Tuning a minibinder against a bacterial rubrerythrin-domain protein

The target is a bacterial protein containing a rubrerythrin diiron-binding domain. Its sequence is: MNPHLKRQEVGLRTVNPGKAGFQINKEESMDASVQKMAEVLKAAIEVEKNGMKTFSQFAEQTQDESGKRVFLRLAGDEKEHQDILEKQLRGLNETGRWEQVEIPVSQVEKLLPKIRERAREVQGESGIGEKEALKTALDLERKTADFFREKAREVEHPQARDFFHRLAEWEDAHYELIQAELDSINNTGMWFGVPEFRMDGQF

The starting binder has 83 residues: MTDLERFRELVEFAASERGGDEERLERFAEEVAGLSLREAHRLFFEALAQLMREHPEDFQPREITRALKGLRRFMKALRRAQR

Here is the predicted structure of the unmutated complex.
Amino acid sequence: MNPHLKRQEVGLRTVNPGKAGFQINKEESMDASVQKMAEVLKAAIEVEKNGMKTFSQFAEQTQDESGKRVFLRLAGDEKEHQDILEKQLRGLNETGRWEQVEIPVSQVEKLLPKIRERAREVQGESGIGEKEALKTALDLERKTADFFREKAREVEHPQARDFFHRLAEWEDAHYELIQAELDSINNTGMWFGVPEFRMDGQF
Amino acid sequence: MTDLERFRELVEFAASERGGDEERLERFAEEVAGLSLREAHRLFFEALAQLMREHPEDFQPREITRALKGLRRFMKALRRAQR
């Protein structure tokens, strides 16, 4: 038997709330920073979800096989960005700290359309709809890159800032790829013909 | 030098900080003016893909963005050289 253990429980009941209030203010500031980063991550996830849905819809509406694969690739990239963001948010929620999720160093197969079939140009002539989809995609990528840059400015943690800047740079690369496709259609009436990209190990 | 080797040099240049030098891109376009626009585009992306696999640390999104901007300028120059 330990009477001292019962006094310890009573001692805990007598801990001064005023001193805890002093400590709570510091902890609330750290919680506010974590809460801000979580808020930003949730907003970014929704942006990527909407982009993925938009590109998937464009792929369904595009008859040209090369164009369809471009939009499917873009939708896949937006899904991967969503997955990276969700992983970052889970880690932040679980630990209360920003523990950087790696953004892949190279994503060449994700940026390049893959053309397996000899999709012929016989059915590819619906250029007005495809050009409007590409123009909408350009605007989406620009706005998404700007959104990530804005979010980088809203967080104070240096690694979180870098994380959002790197995502913005990937959206900049998407913008240029889409612009190149639009240029091709405007100048030749045809989507790019990109050689099939084969790799053992699927990548 | 094969065409692919030429295009690897073009991609490395286009991805560099000097990739906006239109005179260099115009000279390259003249050197390969015998290629169709489609073939030139294909070679550029094949070279870019090779370089990204071989040197991923040198081809971050910024370098890729520069390379793709260079592609646009090169393709414009190639069209002019073929007139």

The site includes a target helix, from about E169 to T188, and the loop that follows it. At the start, the binder's helix 4 lies along that helix, while helix 3 reaches the loop and a patch around target V108 and L112. Every residue mentioned with a number above 100 belongs to the target, and the others belong to the binder.

All structures and outcomes here are predictions, with no binding measurements behind them. Each design is made from, and compared with, the best one so far, called the template.

Problem. Binder L68, in helix 4, packs against target E176 and L177. What does L68->R do?

Solution. Predicted affinity is far lower, and the binder cannot be placed with confidence. Arginine might seem a partner for E176, but the leucine probably fills a snug, nonpolar spot beside L177 where a long, charged side chain fits badly.

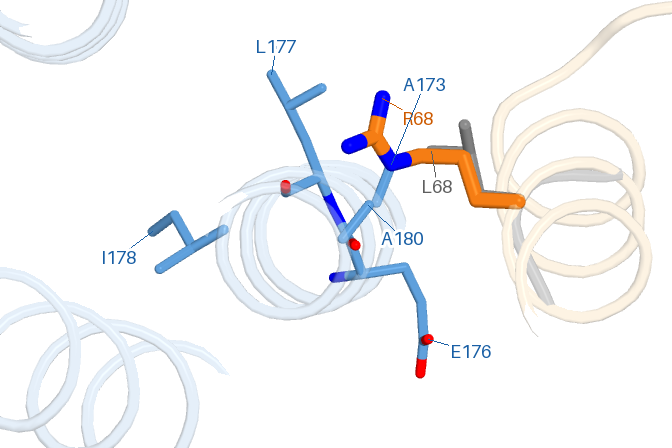
L68->R overlaid on the template's pose near target E176 and L177, with the old side chain gray, the new one orange and target residues blue. Throughout, dashed lines are the polar contacts of just the one model drawn; the text goes by what most predictions agree on, which may be fewer bonds.

Problem. Q50, in helix 3, has no lasting contact with the target. Does Q50->E matter?

Solution. Predicted affinity hardly moves, although the pose shifts. The glutamate finds no partner either, so its charge presumably has little to act on.

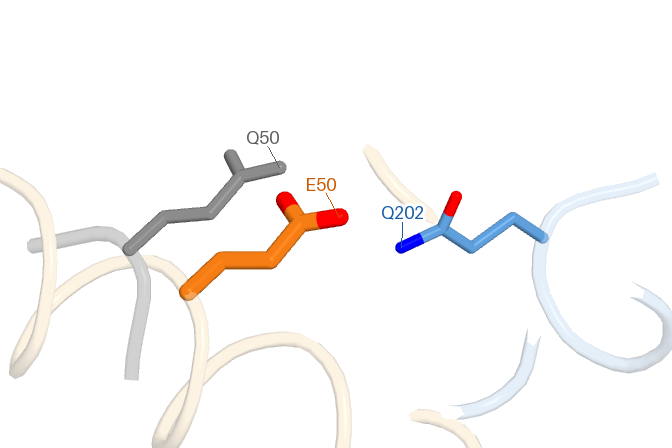
Q50->E, shown with target Q202.

Problem. Return to L68, resting on target E176 and L177. How does a negative charge, L68->E, fare?

Solution. Again predicted affinity is much lower, and no reliable pose emerges. Repulsion from E176 may contribute, but since both charges fare badly, the simpler explanation is the loss of hydrophobic packing.

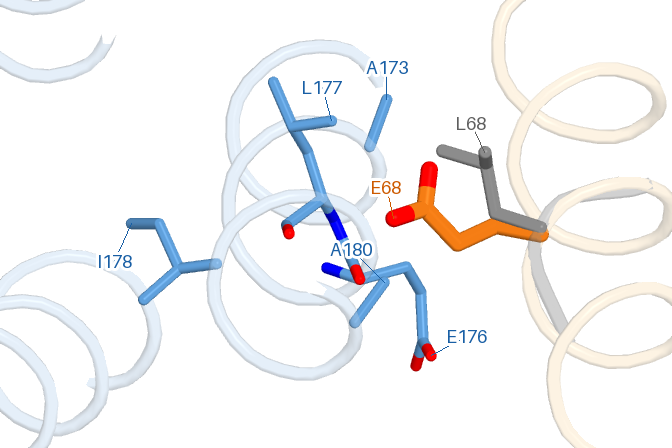
L68->E overlaid on the template's pose near target E176 and L177.

Problem. H41, in helix 3, leans on F192 of the target loop. What follows from H41->T?

Solution. Predicted affinity is higher, and this design becomes the template. Threonine keeps the contact with F192, binder F45 now reaches that ring too, and binder R53 picks up target E109. The smaller side chain may let helix 3 settle more closely against the loop.

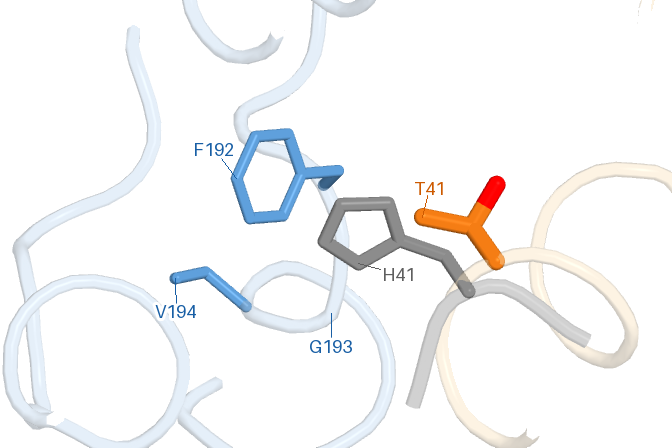
H41->T beside target F192, G193 and V194.

Problem. In helix 3, R38 lies against target M190 and forms a salt bridge with E196, while R42 has no steady partner. What happens with R38->K and R42->V together?

Solution. The pair leaves predicted affinity about the same, so the template stays. Lysine keeps M190 but loses the salt bridge, valine makes no steady contact, and binder L37 gains one with target T188. Either the bridge is worth little or the changes offset each other.

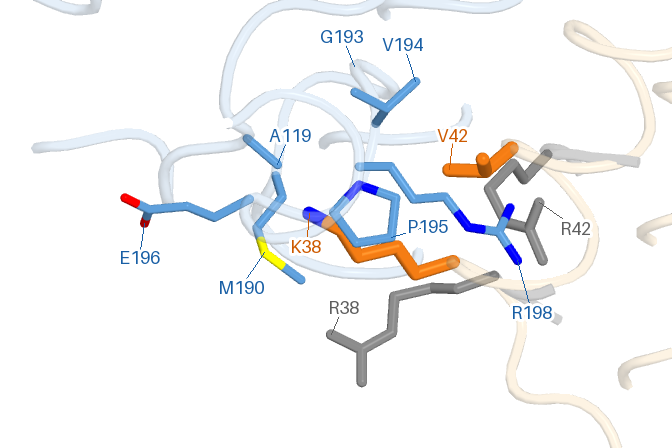
R38->K and R42->V, with target M190, P195 and E196 among the residues drawn.

Problem. Histidine is mostly uncharged. Can L68->H stand in for the leucine against target E176 and L177?

Solution. The result is far lower predicted affinity, with no dependable pose. Charge alone therefore seems not to be the issue: this position appears to need leucine's nonpolar surface and shape, which a flat, polar ring does not supply.

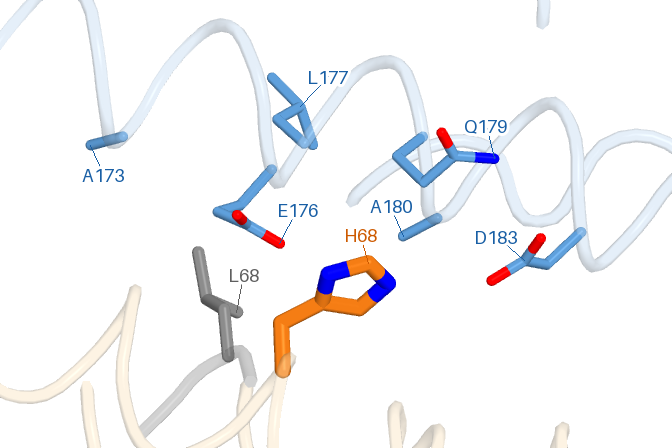
L68->H near target E176, L177 and A180.

Problem. R79, near the end of helix 4, only grazes target N187. What is the effect of R79->T?

Solution. There is no real change in predicted affinity, and the mutation is not kept. Threonine has no stable contact, while binder R72 adds a salt bridge to target E176 and packing on A180. The touch at N187 looks dispensable.

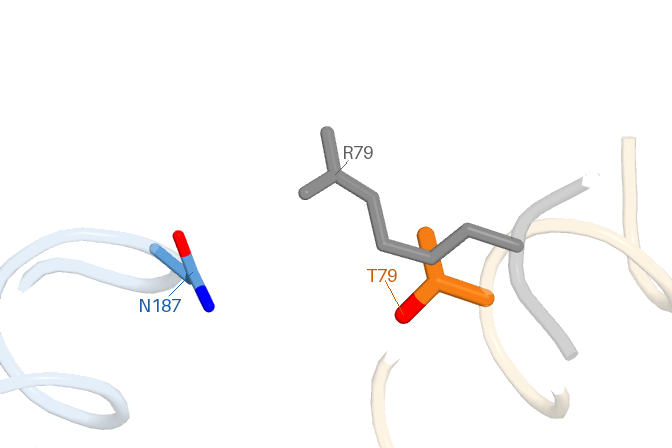
R79->T, shown with target N187.

Problem. R72, also in helix 4, packs against target Q179 and forms a salt bridge with D183. How does R72->Q compare?

Solution. Predicted affinity is lower by a wide margin. Glutamine merely brushes D183 and no longer rests on Q179. Being shorter and neutral, it probably lacks both the reach and the charge that this acidic spot calls for.

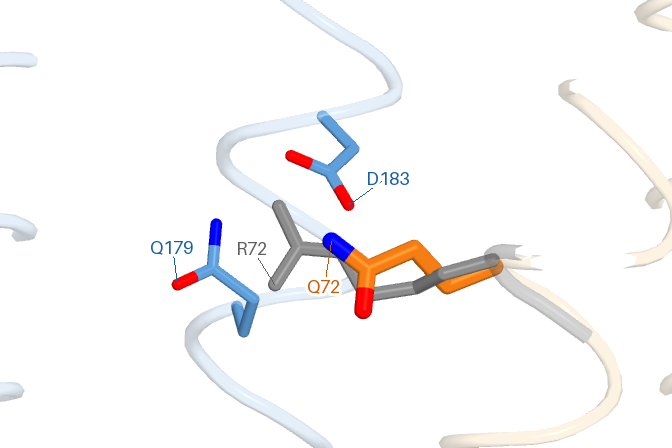
R72->Q facing target Q179 and D183.

Problem. E46, in helix 3, makes no steady contact with the target. What comes of E46->L?

Solution. This design has lower predicted affinity. Leucine finds no partner, yet the pose shifts: binder M52 and I64 lose target V108, R53 loses E109, and I64 moves onto W170. The rearrangement may be the cost, though the contacts do not show what triggers it.

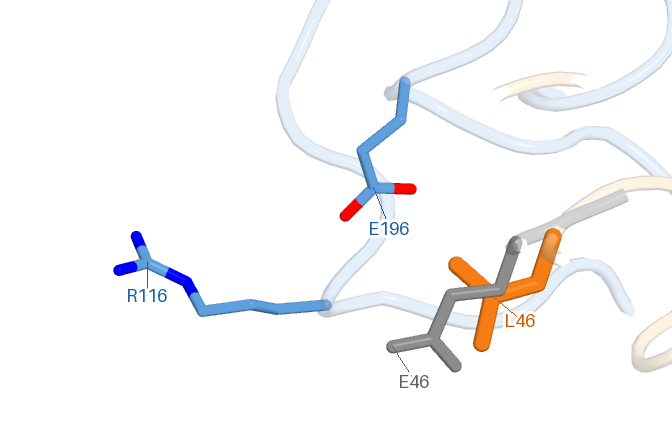
E46->L, shown with target R116 and E196.

Problem. R42, in helix 3, has no lasting hold on the target. What does a large aromatic, R42->W, do there?

Solution. Predicted affinity is essentially unchanged, and the template stands. Tryptophan packs on target V194 and F197 and hydrogen bonds to the backbone of P195, but binder I64 loses V108. The gains and the loss may cancel, so added contacts need not mean a better design.

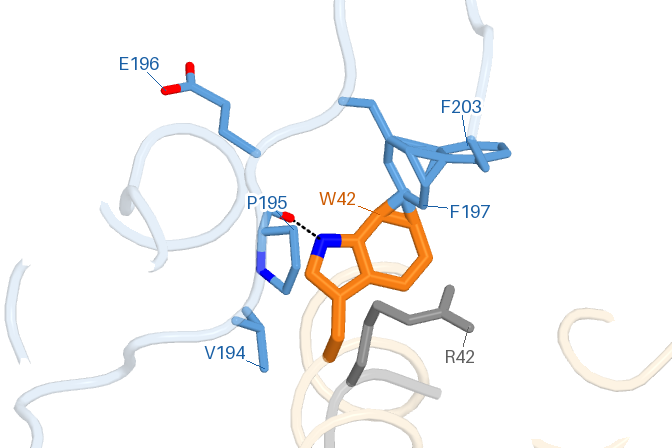
R42->W beside target V194, P195 and F197.

Problem. I64, in helix 4, packs against target V108. What if I64->V trims it by one carbon?

Solution. Predicted affinity comes out lower. Valine still touches V108, so the contacts alone do not explain it. A smaller side chain plausibly fills the space less completely.

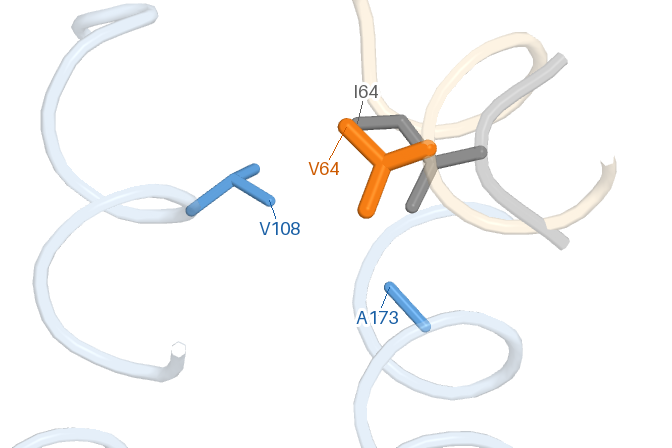
I64->V with target V108 and A173.

Problem. R38 contacts target M190 and E196, and R62, early in helix 4, packs on target E169 and forms a salt bridge with it. What do R38->K and R62->H do together?

Solution. The combination has lower predicted affinity. Lysine again keeps only M190, and histidine loses hold of E169. Since R38->K was tolerated in an earlier pair, suspicion falls on position 62, although neither mutation is tested alone.

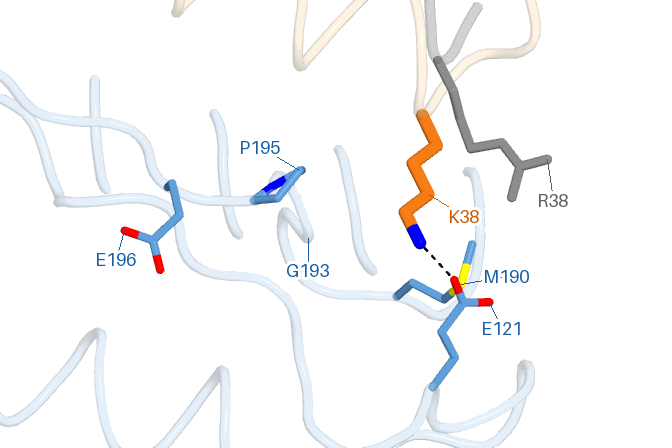
R38->K near target M190 and E196.

Problem. M52, in helix 3, lies on target V108, E109 and L112. Does M52->I make a difference?

Solution. Predicted affinity stays level, and methionine remains in the template. Isoleucine touches the same residues, which suggests that this patch does not distinguish between the two hydrophobic shapes.

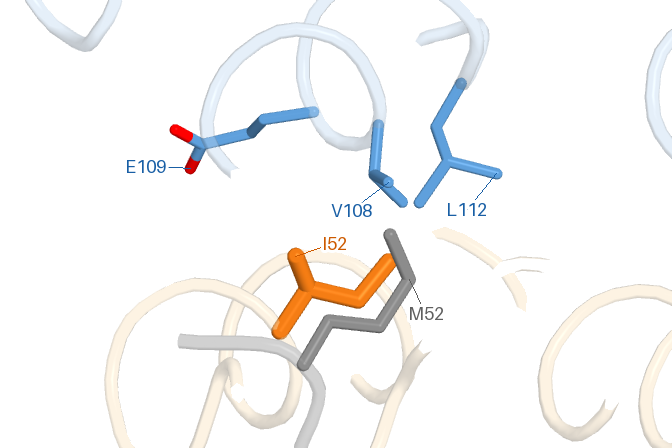
M52->I against target V108, E109 and L112.

Problem. T65, in helix 4, hydrogen bonds to the backbone of target A173. Tyrosine also has a hydroxyl, so how does T65->Y fare?

Solution. Predicted affinity is far lower, and the binder's position becomes uncertain. The helices approach closely here, and a bulky ring probably pushes them apart while carrying its hydroxyl too far out to make the same bond.

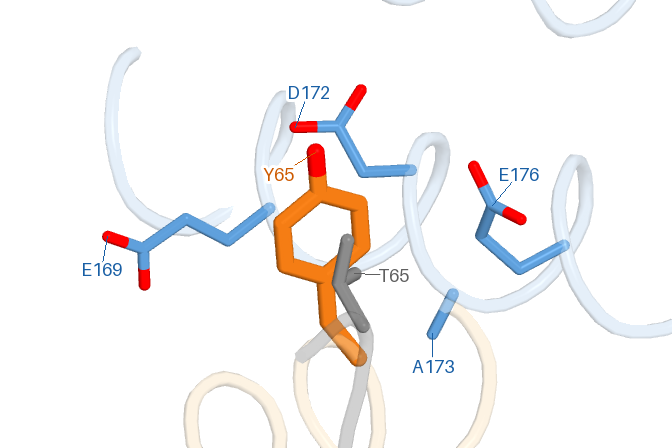
T65->Y near target D172, A173 and E176.

Problem. M52 covers target V108, E109 and L112, and R62 is paired with target E169. What results from M52->A with R62->N?

Solution. Predicted affinity is higher, and both mutations enter the template. Alanine only skims L112, asparagine packs on E169 and hydrogen bonds to it, and binder T65 gains packing on target E176. The credit cannot be divided, but it seems that neither bulk at 52 nor positive charge at 62 is essential. Unlike histidine, asparagine keeps E169 engaged.

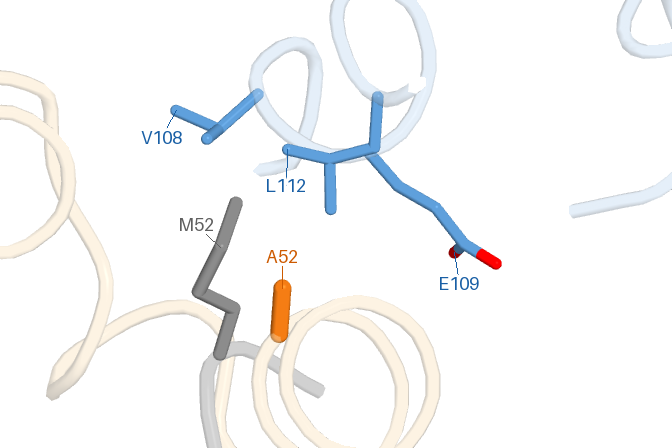
M52->A near target V108, E109 and L112.

Problem. F45, in helix 3, now packs on target P113 and F192, and I64 on V108. What about F45->L with I64->Y?

Solution. Together they give lower predicted affinity. The pose shifts, and leucine keeps F192 but loses P113. Tyrosine retains V108, adds L112 and hydrogen bonds to the backbone of E109. The missing phenyl ring, crowding by tyrosine, or both could be responsible.

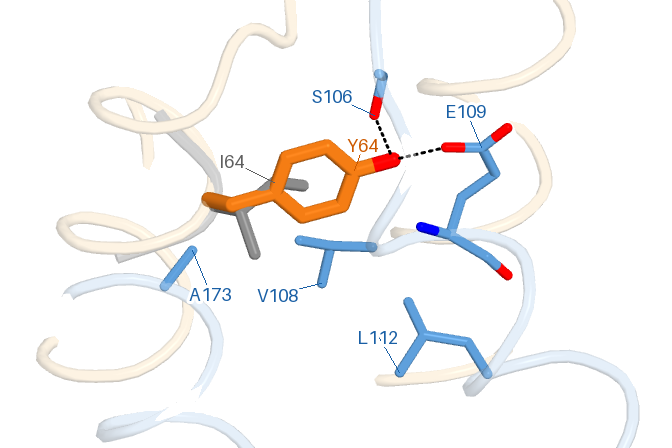
I64->Y with target V108, E109 and L112.

Problem. P56, in the loop between helices 3 and 4, lightly touches target V105 and S106, as R79 does N187. How do P56->E and R79->L fare together?

Solution. Predicted affinity is much lower. Glutamate packs on S106 and leucine on N187, but the pose shifts. Binder N62 loses its hydrogen bond to E169, R42 loses I115 and L48 loses L112, while F45 gains L177, I64 gains W170 and R72 forms a salt bridge with E176. Position 79 tolerated threonine, so losing the proline's hold on the loop's shape is a plausible but unproven cause.

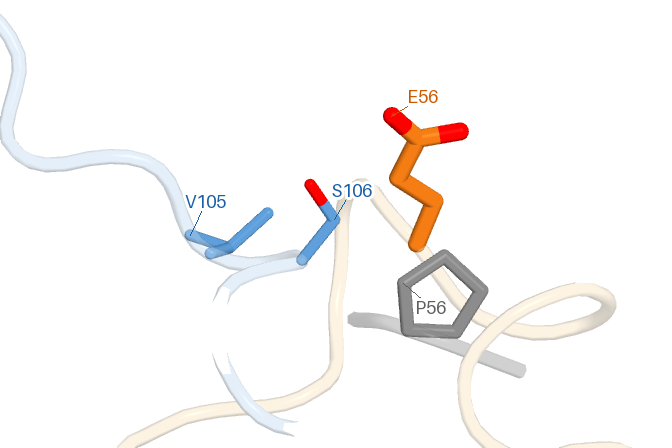
P56->E beside target V105 and S106.

Problem. A52, in helix 3, makes only glancing contact with target L112. What does A52->Q do?

Solution. Predicted affinity is far higher, making this the template. The pose shifts, and glutamine packs on target F197 and R198 and hydrogen bonds to the backbone of R198. Binder F45 gains L177, P195 and F197, while the contacts of R42 with I115, F45 with P113 and L48 with L112 disappear. Glutamine has the reach of methionine but ends in an amide, which probably helps fasten the target loop against helix 3.

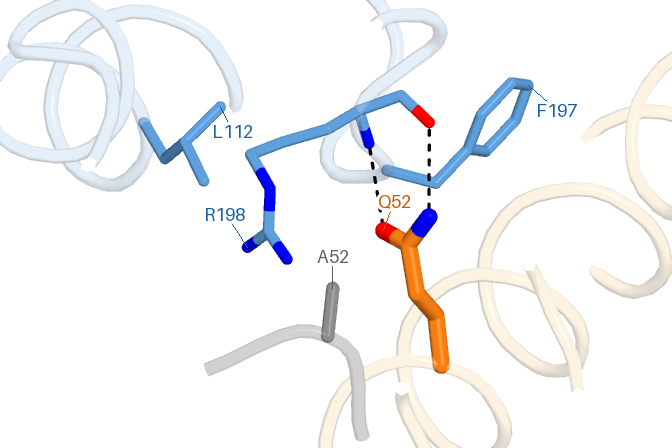
A52->Q with target L112, F197 and R198.

That last design is the best overall, with a confidently modelled interface and far higher predicted affinity than the start. It carries H41->T, R62->N and, by way of alanine, M52->Q: MTDLERFRELVEFAASERGGDEERLERFAEEVAGLSLREATRLFFEALAQLQREHPEDFQPNEITRALKGLRRFMKALRRAQR

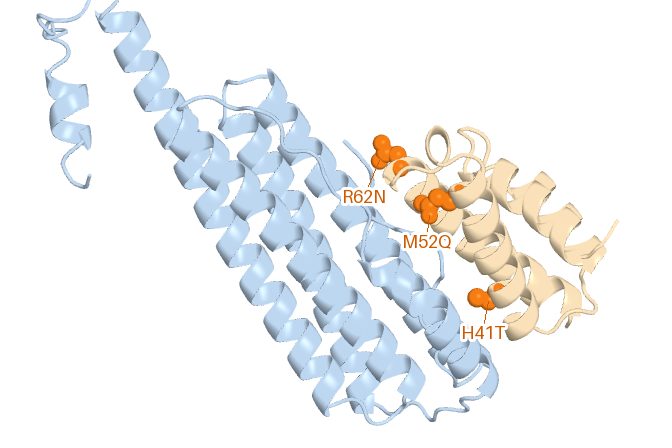
The final complex, with the target pale blue, the binder pale orange and the side chains that differ from the start as orange spheres.

What does this target want from a binder? Along the target helix, the predictions favor leucine at binder position 68 against E176 and L177, a small hydrogen-bonding threonine at 65 by A173, and a long, positive arginine at 72 for D183. Position 62 appears to suit a polar side chain that keeps hold of E169, and isoleucine is preferred to valine at 64.

At the target loop, the predictions favor a compact threonine at 41 against F192 and glutamine at 52 to bond with the backbone of R198. In the final model, target F197 is surrounded by binder F45, L48, A49, Q52, I64 and L68, so the nonpolar members of that cluster look worth preserving.

The predictions argue against charged or polar residues at 68, bulk at 65, a shorter neutral residue at 72 and leucine at 46, and less certainly against replacing F45 or P56. Positions 42, 50 and 79 accept some substitutions, but with no predicted gain.